Side-Chain Replacements in a Minibinder Against UPF0201 Protein EU530_06060

The target was the UPF0201 protein EU530_06060 from a Candidatus Lokiarchaeota archaeon, and the sequence used may represent one domain of it. The binding site lay mainly across β-strands, with neighbouring loops and a little helical surface at its edges. The binder was a helical protein of 69 residues.

Target sequence: MIKIELKVEVNPTEEPEKIIKVLKNFAEIDQDKIIIDTISDNYYLYTTTVEGRGSLQSLFSGLRSQRTVESARKHLMGKRREKNVSFMLNKQALFMNKFHFCHSPEESPMGPVWVRIESEDITRVLEYLVPHTIKGKPQEVNYLPE

Starting binder sequence: SEEELEEELDDLEWEAEVALRVLERKIDEAFEAIKNGKDAEEAIEELFNDPIFQKYYSIMKRYNELKAQ

The predicted pose of the binder on its target:
């Protein structure tokens, strides 16, 4: 089972509704199941978990429409662990429905969106999401990861 | 098992990375309060009692215990 955990800061100067939109641009979430940790007055950490290949659909499509599959492959394969991969997305880019990877939290003003994808076969998931490219064209795999 | 240990270490690293980002904000706030005249010992005590600090400490303690095996 593919499981995805999302974490994002809600800073005092940010509107919570816009941060909810950021999360919704990643995947279909249940807003009522968002875990809210209060860091200090008007400063929160939102955590939510989504499951299944369908929760990768926006990322899958976004990388292809942006023509960034090759660079995303290099980034994600370099961060792969045995059963997971963790990465950061620029929060403001994701608000605009763009997927932009961060190499450090400071690259995303007011913090990134932290993403962890878990799978019993993470390599199979990553080959589906970010396959090899030829002249920038993804060489799509012939399977669907579970 | 070795696989279960690696998974727990990965989970702890993930949680630690996020917790550390948040903790850095709390540390900055404590130093700013000291610059503005708050007693340093009081500010440090409040930081150590903060739930975010305690969470980070427990994560790192568990991580180090597992790494020492």
């Amino acid at each position: 089972m593919i499981k995805i955990e999302l974490k994002v800061e809600v800073n005092p100067t940010e509107e919570p509704e816009k941060i909810i939109k950021v999360l919704k641009n990643f995947a279909e979430i249940d807003q009522d199941k968002i875990i809210i940790d209060t860091i200090s007055d008007n400063y929160y950490l939102y955590t939510t978990t989504v499951e299944g290949r369908g929760s990768l659909q926006s990322l899958f499509s976004g990388l292809r429409s942006q023509r960034t599959v090759e660079s995303a492959r290099k980034h994600l394969m370099g961060k792969r662990r045995e059963k997971n991969v963790s990465f950061m997305l620029n929060k403001q880019a994701l608000f605009m429905n763009k997927f932009h990877f961060c190499h450090s939290p400071e690259e995303s003003p007011m913090g990134p969106v932290w993403v962890r994808i878990e799978s019993e076969d993470i390599t199979r998931v990553l080959e589906y999401l970010v396959p090899h490219t030829i002249k920038g064209k993804p060489q799509e795999v012939n399977y669907l990861p579970e | 098992s070795e696989e279960e240990l690696e998974e727990e270490l990965d989970d702890l690293e993930w949680e630690a990375e996020v917790a550390l980002r948040v903790l850095e904000r709390k540390i900055d706030e404590a130093f700013e309060a000291i610059k503005n005249g708050k007693d340093a010992e009081e500010a440090i005590e409040e930081l150590f009692n903060d739930p975010i600090f305690q969470k980070y400490y427990s994560i790192m303690k568990r991580y180090n215990e597992l790494k020492a095996q």

Every structure and outcome described here was computed, with effects on binding estimated from models of the complex and never measured.

In the starting model, the binder's first helix lay along the site. Its early, acidic turns faced the target's Arg81, Lys83 and Arg116, its middle covered the target's Lys7 and Trp114, and its later turns reached the target's Ile39 and Tyr43. All replacements were made in the binder. Each variant was built from and compared with the reference, meaning the best design up to that point.

Variant 1. With glutamate 15 changed to aspartate, binding was predicted to be essentially unaltered. The binder's Glu15 had formed a salt bridge with the target's Lys7 while lying near the similarly charged target Glu5. Aspartate, shorter by one methylene group, only grazed Lys7 and no longer approached Glu5. An attraction and a repulsion may have been removed together, with little net effect. The starting design remained the reference.

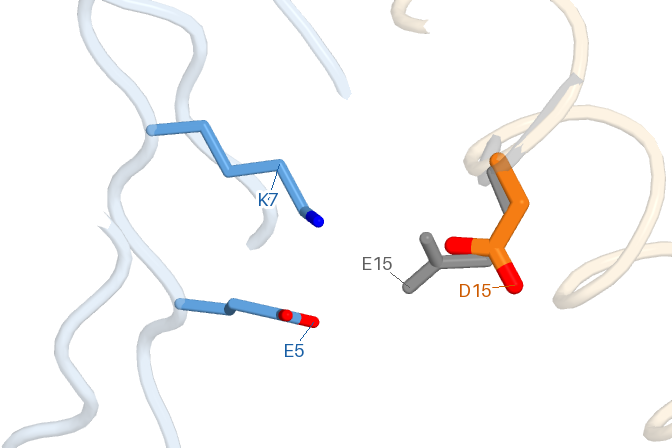
Glutamate 15 to aspartate near the target's Glu5 and Lys7, with the old side chain in gray, the new one in orange and target residues in blue. Here and below, any dashes link polar atoms that lie close in one sampled model; a bond that most other predictions lack is treated as absent in the text.

Variant 2. Changing valine 18 to phenylalanine appeared, in the model, to hurt binding. The binder's Val18 had nestled among the target's Lys7, Leu45 and Trp114, whereas phenylalanine touched only Trp114. Farther along the helix, the binder's Asp10 stopped resting against the target's Arg81. The ring was probably too bulky for the space that valine filled, a reminder that a larger hydrophobic group can make less contact than a small one. Valine was retained.

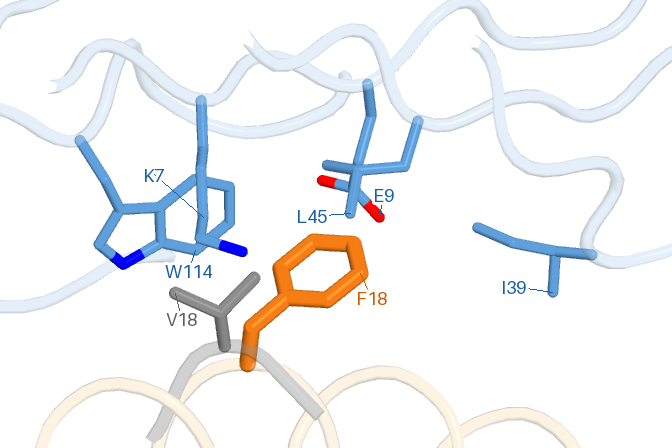
Valine 18 to phenylalanine, with the target's Lys7, Leu45 and Trp114.

Variant 3. The variant combining aspartate 10 to proline, arginine 21 to isoleucine and valine 22 to alanine was expected to bind far less tightly than the reference. The complex could not be modelled reliably, so no new contacts could be assigned. In the reference, the binder's Asp10 and Arg21 had formed salt bridges with the target's Arg81 and Glu9, respectively, and its Val22 had touched the target's Ile39. The replacements removed both charges, shrank a hydrophobic side chain and put proline, which lacks a backbone hydrogen-bond donor, into a helix. Any of these could have contributed, and none was kept.

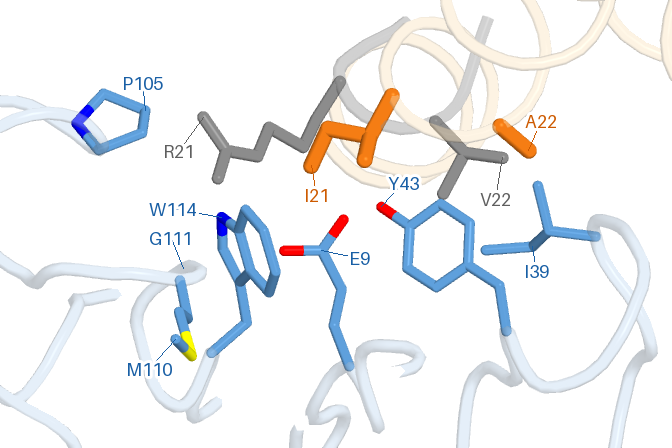
Arginine 21 to isoleucine and valine 22 to alanine, with the target's Glu9, Ile39, Pro105 and Trp114.

Variant 4. Given glutamate 15 to asparagine, the model anticipated much the same binding as before. Like aspartate, asparagine gave up the salt bridge and made only glancing contact with the target's Lys7. The binder's Asp11 also came near the negatively charged target Glu5. Since a short acid and a short amide were both tolerated, the salt bridge at position 15 seemed to contribute little overall. The reference did not change.

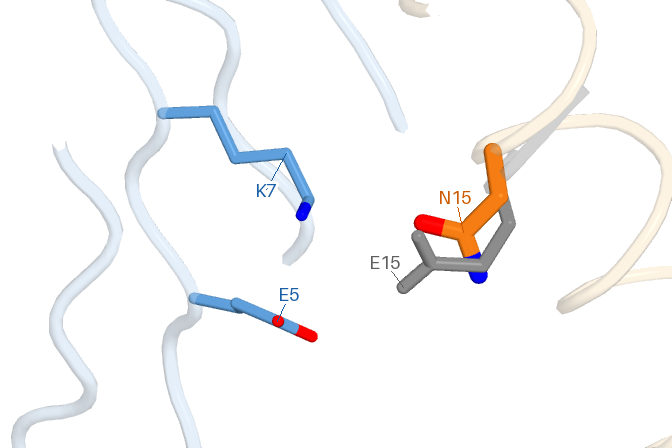
Glutamate 15 to asparagine, with the target's Glu5 and Lys7.

Variant 5. Changing aspartate 11 to glutamine was predicted to help binding. The binder's Asp11 had paired with the target's Arg116, but at the price of lying near the target's Glu118. Glutamine lay against Arg116 and hydrogen-bonded to both it and the target's Glu5. The binder's Glu7 exchanged its salt bridge to the target's Lys83 for one to Arg116 and gained a hydrogen bond to the target's Asn84. The binder's Glu3 drew back from the target's Lys83 and Glu120, while Ile52, in the binder's third helix, met the target's Ile39. A larger, neutral side chain probably suited a spot where the target's arginine was flanked by acids. This variant became the reference.

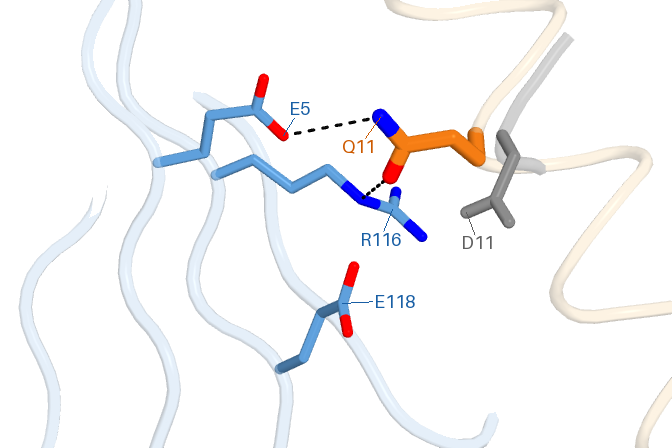
Aspartate 11 to glutamine, with the target's Glu5, Arg116 and Glu118.

Variant 6. The glutamine 11 to asparagine variant was expected to bind less tightly than the reference. Asparagine kept the hydrogen bond and close contact with the target's Arg116 but lost the bond to the target's Glu5. Elsewhere, the binder's Glu7, Arg25 and Ile52 lost interactions with the target's Asn84, Tyr43 and Ile39, respectively, although the binder's Glu15 regained its salt bridge with the target's Lys7. Neutrality alone was apparently insufficient, and the smaller amide may have seated the helix less well. Gln11 stayed.

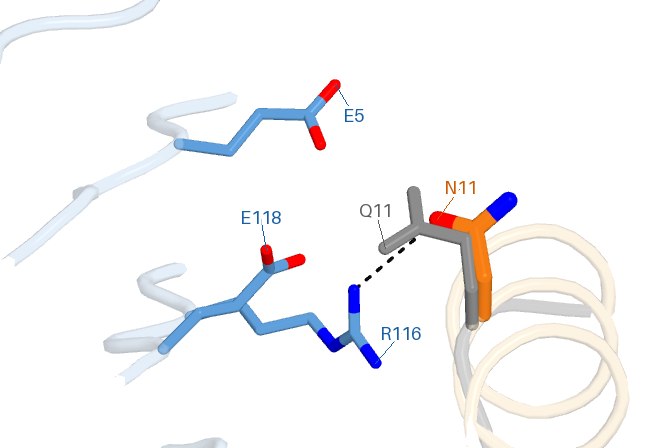
Glutamine 11 to asparagine, with the target's Glu5, Arg116 and Glu118.

Variant 7. With aspartate 10 changed to asparagine, predicted binding was greatly diminished. The binder's Asp10 had lain against the target's Arg81, formed a salt bridge with it and hydrogen-bonded to the target's Asn84. Asparagine managed only a hydrogen bond to Arg81. Because the two side chains are nearly identical in size and shape, the result pointed to the negatively charged carboxylate as the feature that mattered. Asp10 was retained.

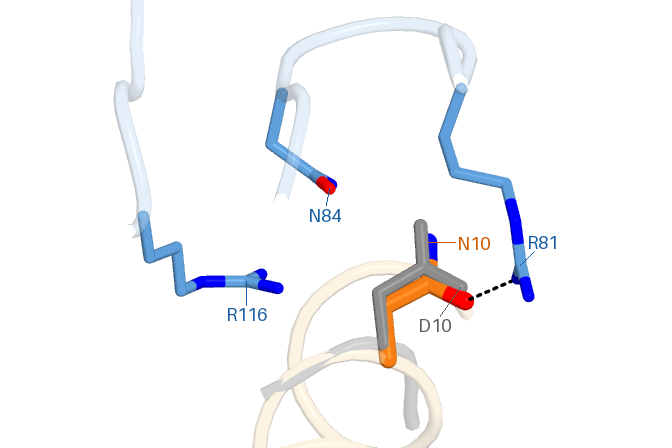
Aspartate 10 to asparagine, with the target's Arg81, Asn84 and Arg116.

Variant 8. Changing glutamine 11 to leucine appeared neutral for predicted binding. Leucine could not form the hydrogen bonds to the target's Glu5 and Arg116, yet it still lay against Arg116, whose side chain offers a hydrocarbon stem as well as a charge. Those bonds therefore seemed dispensable. Glutamine and leucine are both uncharged and carry more nonpolar surface than aspartate or asparagine, which may explain why they fared better. The reference kept glutamine.

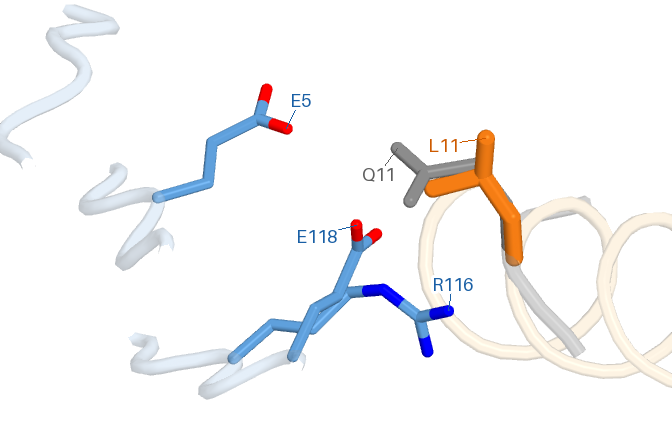
Glutamine 11 to leucine, with the target's Glu5, Arg116 and Glu118.

Variant 9. The arginine 25 to histidine variant was expected to bind more tightly than the reference. The binder's Arg25 had formed a salt bridge with the target's Glu9 and hydrogen bonds with the target's Asn11 and Tyr43, besides lying against Tyr43. Histidine kept only the last of these. Meanwhile, the binder's Arg21 settled against Glu9, and its Glu29 gained a hydrogen bond to the target's Ser40. A compact ring beside the tyrosine may have let the neighbouring residues fit better, outweighing the lost polar interactions. His25 was carried forward in the new reference.

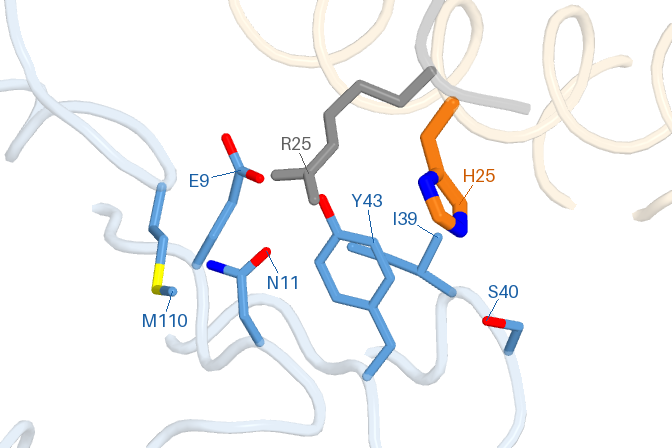
Arginine 25 to histidine, with the target's Glu9, Asn11, Ser40 and Tyr43.

Variant 10. Given tryptophan 14 to phenylalanine, the model anticipated little change in binding. The binder's Trp14 had covered a broad patch formed by the target's Glu5, Lys7, Ser86, Trp114, Val115 and Arg116. Phenylalanine touched the same residues, and the binder's Asp10 came to rest against the target's Asn84. The patch seemed to accept either flat aromatic group, with no special need for the indole. Trp14 remained in the reference.

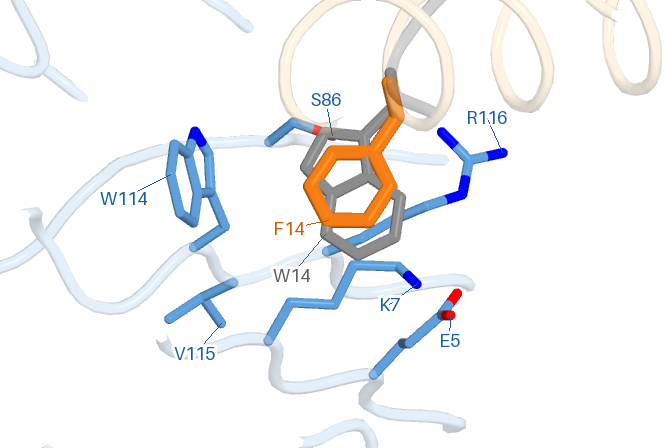
Tryptophan 14 to phenylalanine, with the target's Glu5, Lys7, Ser86, Trp114, Val115 and Arg116.

Variant 11. Changing glutamate 6 to glutamine, valine 22 to leucine and isoleucine 52 to valine together was predicted to help binding. Position 6 had no persistent contact with the target before or after, and position 52 touched the target's Ile39 in both forms. The binder's Val22 had reached only Ile39, whereas leucine also met the target's Glu9 and Leu45. The binder's Lys26 stopped lying against Ile39 and gained a hydrogen bond to the target's Ser40, and the binder's Lys55 lost a salt bridge with the target's Asp37. Fuller packing at position 22 was a plausible explanation, but no variant separated the three replacements. All three entered the reference.

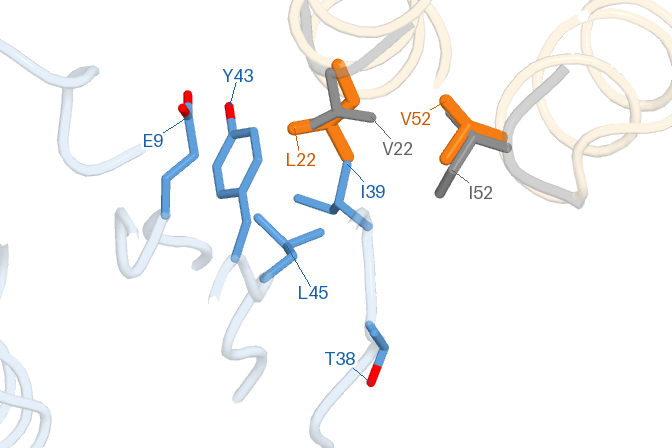
Valine 22 to leucine and isoleucine 52 to valine, with the target's Glu9, Ile39 and Leu45.

Variant 12. The glutamate 17 to aspartate variant was expected to bind about as well as the reference. Both side chains leaned against the target's Trp114, and neither formed a salt bridge with the target. This contact apparently did not depend on the extra methylene group. Glu17 was left in place.

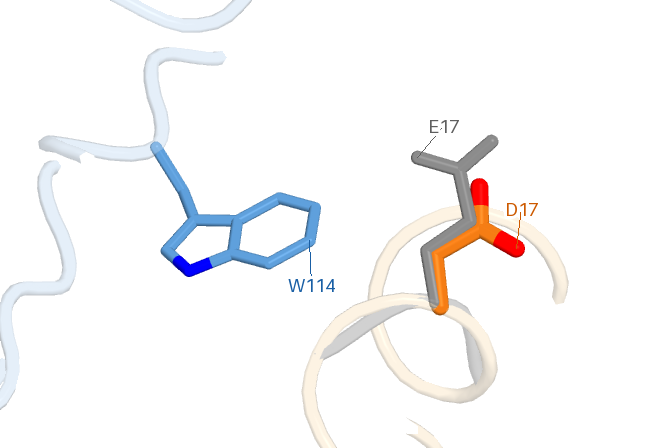
Glutamate 17 to aspartate, with the target's Trp114.

Variant 13. With tryptophan 14 changed to phenylalanine, this time in the reference carrying Gln6, Leu22 and Val52, predicted binding was again about the same. The smaller ring still covered the patch around the target's Lys7, Trp114 and Arg116. Agreement in two backgrounds strengthened the inference that either aromatic residue would serve. Tryptophan was retained.

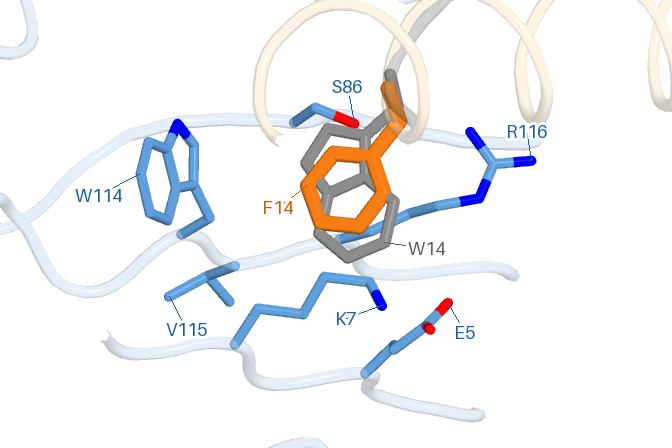
Tryptophan 14 to phenylalanine, with the target's Glu5, Lys7, Ser86, Trp114, Val115 and Arg116.

Variant 14. Changing glutamate 7 to glutamine appeared to make little difference to modelled binding. In this reference, the binder's Glu7 lay against the target's Lys83 and hydrogen-bonded to its backbone and to the target's Asn84. Glutamine lost only the backbone bond. In contrast to position 10, an amide could stand in for the acid, probably because Glu7 was no longer engaged in a salt bridge. The reference was unchanged.

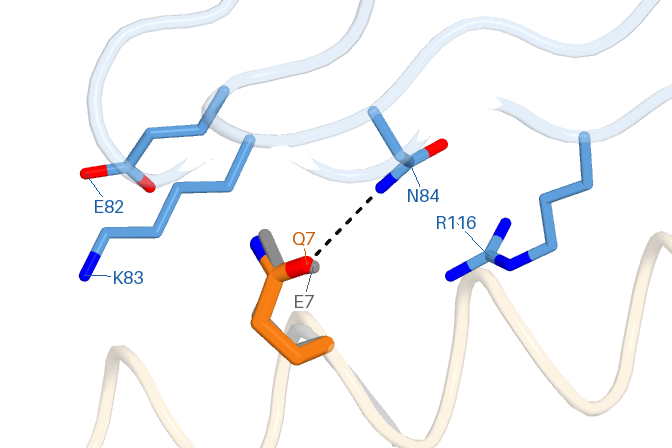
Glutamate 7 to glutamine, with the target's Glu82, Lys83, Asn84 and Arg116.

Variant 15. The lysine 26 to tyrosine variant was expected to bind far less tightly than the reference. The binder's Lys26 had hydrogen-bonded to the backbone of the target's Ile39 and to the target's Ser40. Tyrosine kept the backbone bond and pressed against Ile39 but lost Ser40. The binder's Glu29 also lost its bond to Ser40, and its Leu22 parted from the target's Leu45. The rigid ring may have propped this end of the helix away from a surface that a slender, flexible lysine could follow. Lys26 stayed.

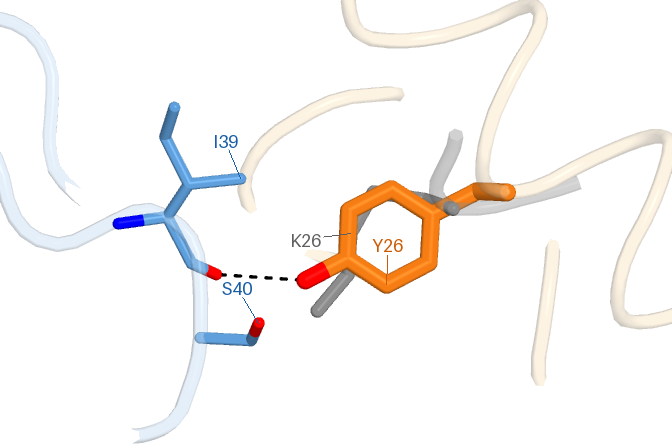
Lysine 26 to tyrosine, with the target's Ile39 and Ser40.

Variant 16. Given valine 18 to leucine, arginine 21 to serine and glutamate 29 to leucine, the model anticipated much weaker binding. Leu18 kept valine's contacts with the target's Lys7, Leu45 and Trp114. Ser21 touched the target's Pro105 and Trp114 but lost the salt bridge and packing with the target's Glu9, while Leu29 gave up the bond to the target's Ser40 and found no lasting partner. The binder's Leu22, Lys26 and Val52 also lost contact with the target's Leu45, Ser40 and Ile39, respectively. Lost polar interactions or crowding at position 18 could each have played a part, and their effects could not be separated. None of the replacements was kept.

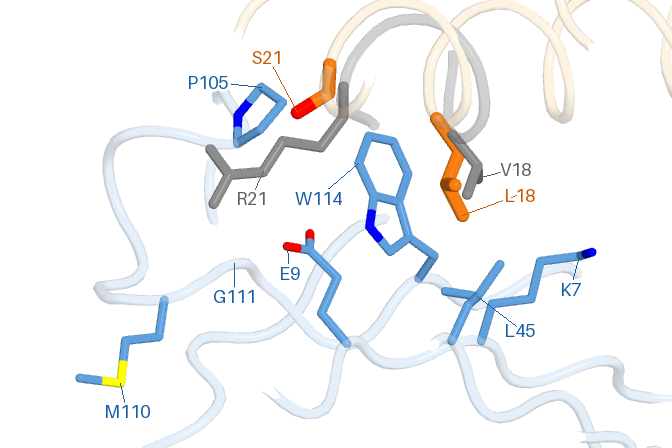
Valine 18 to leucine and arginine 21 to serine, with the target's Lys7, Glu9, Leu45, Pro105 and Trp114.

Variant 17. Changing aspartate 10 to glycine was predicted to hurt binding. The interactions with the target's Arg81 and Asn84 disappeared, and in their place the binder's backbone hydrogen-bonded to the target's Arg116. The binder's Glu7 lost its bond to the backbone of the target's Lys83, and its Lys26 lost that to the target's Ser40. The result again suggested a need for the carboxylate. The penalty was smaller than for asparagine, but the references differed and the contacts did not clearly explain the gap. Asp10 was retained.

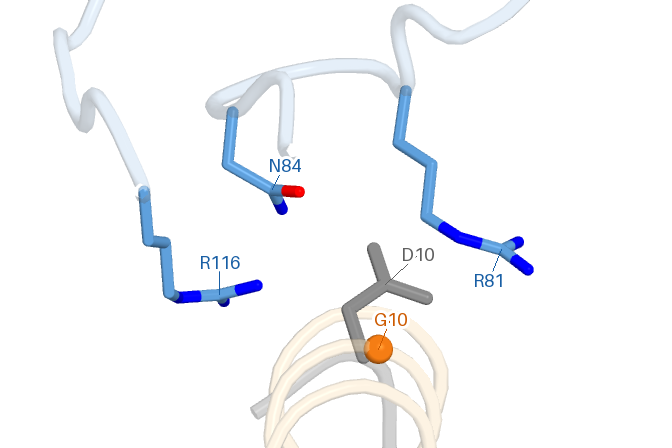
Aspartate 10 to glycine, with the target's Arg81, Asn84 and Arg116.

Variant 18. The arginine 21 to lysine variant was expected to bind about as well as the reference. Lysine preserved the salt bridge with the target's Glu9 and the contact with the target's Trp114, while packing against the target's Pro105 instead of Glu9. A long hydrocarbon stem ending in a positive charge seemed sufficient, a combination that the isoleucine and serine tried earlier both lacked. Arg21 remained.

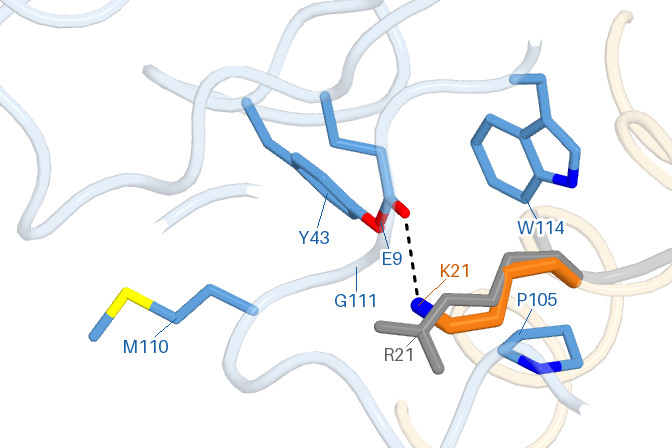
Arginine 21 to lysine, with the target's Glu9, Pro105 and Trp114.

Variant 19. With aspartate 10 to tyrosine, glutamine 11 to asparagine and glutamate 24 to arginine combined, predicted binding was diminished. Tyr10 lay against the target's Arg81 but lost the salt bridge and the bond to the target's Asn84. Asn11 hydrogen-bonded to the target's Arg116 without resting on it, and the binder's Lys26 lost its bond to the target's Ser40. Arg24 turned a likely repulsion from the target's Glu106 into a salt bridge. Earlier single replacements made positions 10 and 11 the likely sources of the loss, and any benefit from Arg24 remained unknown. The reference stood.

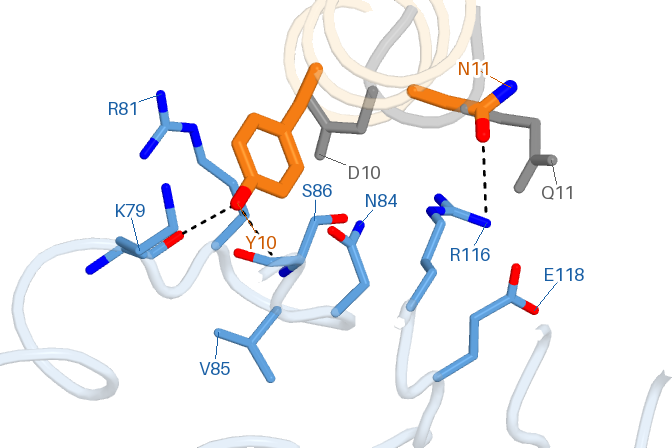
Aspartate 10 to tyrosine and glutamine 11 to asparagine, with the target's Arg81, Asn84, Arg116 and Glu118.

The best design overall was variant 11, which differed from the start by glutamate 6 to glutamine, aspartate 11 to glutamine, valine 22 to leucine, arginine 25 to histidine and isoleucine 52 to valine. Its interface was modelled with confidence, and it was predicted to bind far better than the starting design.

Final binder sequence: SEEELQEELDQLEWEAEVALRLLEHKIDEAFEAIKNGKDAEEAIEELFNDPVFQKYYSIMKRYNELKAQ

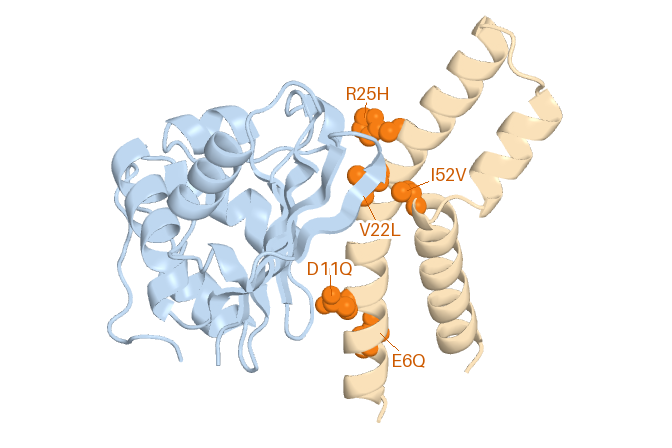
The whole final complex, with the target in pale blue, the binder in pale orange and the side chains that differ from the start as orange spheres.

Taken together, the predictions favored a helix held by polar interactions on either side of a closely fitted middle. At binder position 10 they favored aspartate, facing the target's Arg81 and Asn84, and at position 11 an uncharged residue such as glutamine or leucine against the target's Arg116. The middle called for an aromatic ring at 14, a compact valine at 18 beside the target's Leu45 and Trp114, and probably arginine or lysine at 21 to pair with the target's Glu9. Farther along, the models favored histidine at 25 against the target's Tyr43 and lysine at 26 beside the target's Ile39 and Ser40. Leucine at 22 and glutamate at 29 fitted this picture, though neither was tested alone, while positions 7, 15 and 17 tolerated conservative changes.

The predictions argued against removing the charge at position 10, placing aspartate or asparagine at 11, or introducing a bulky aromatic ring at 18 or 26. They also gave no reason to preserve every salt bridge, since those at positions 11 and 25 were given up with a gain in predicted binding.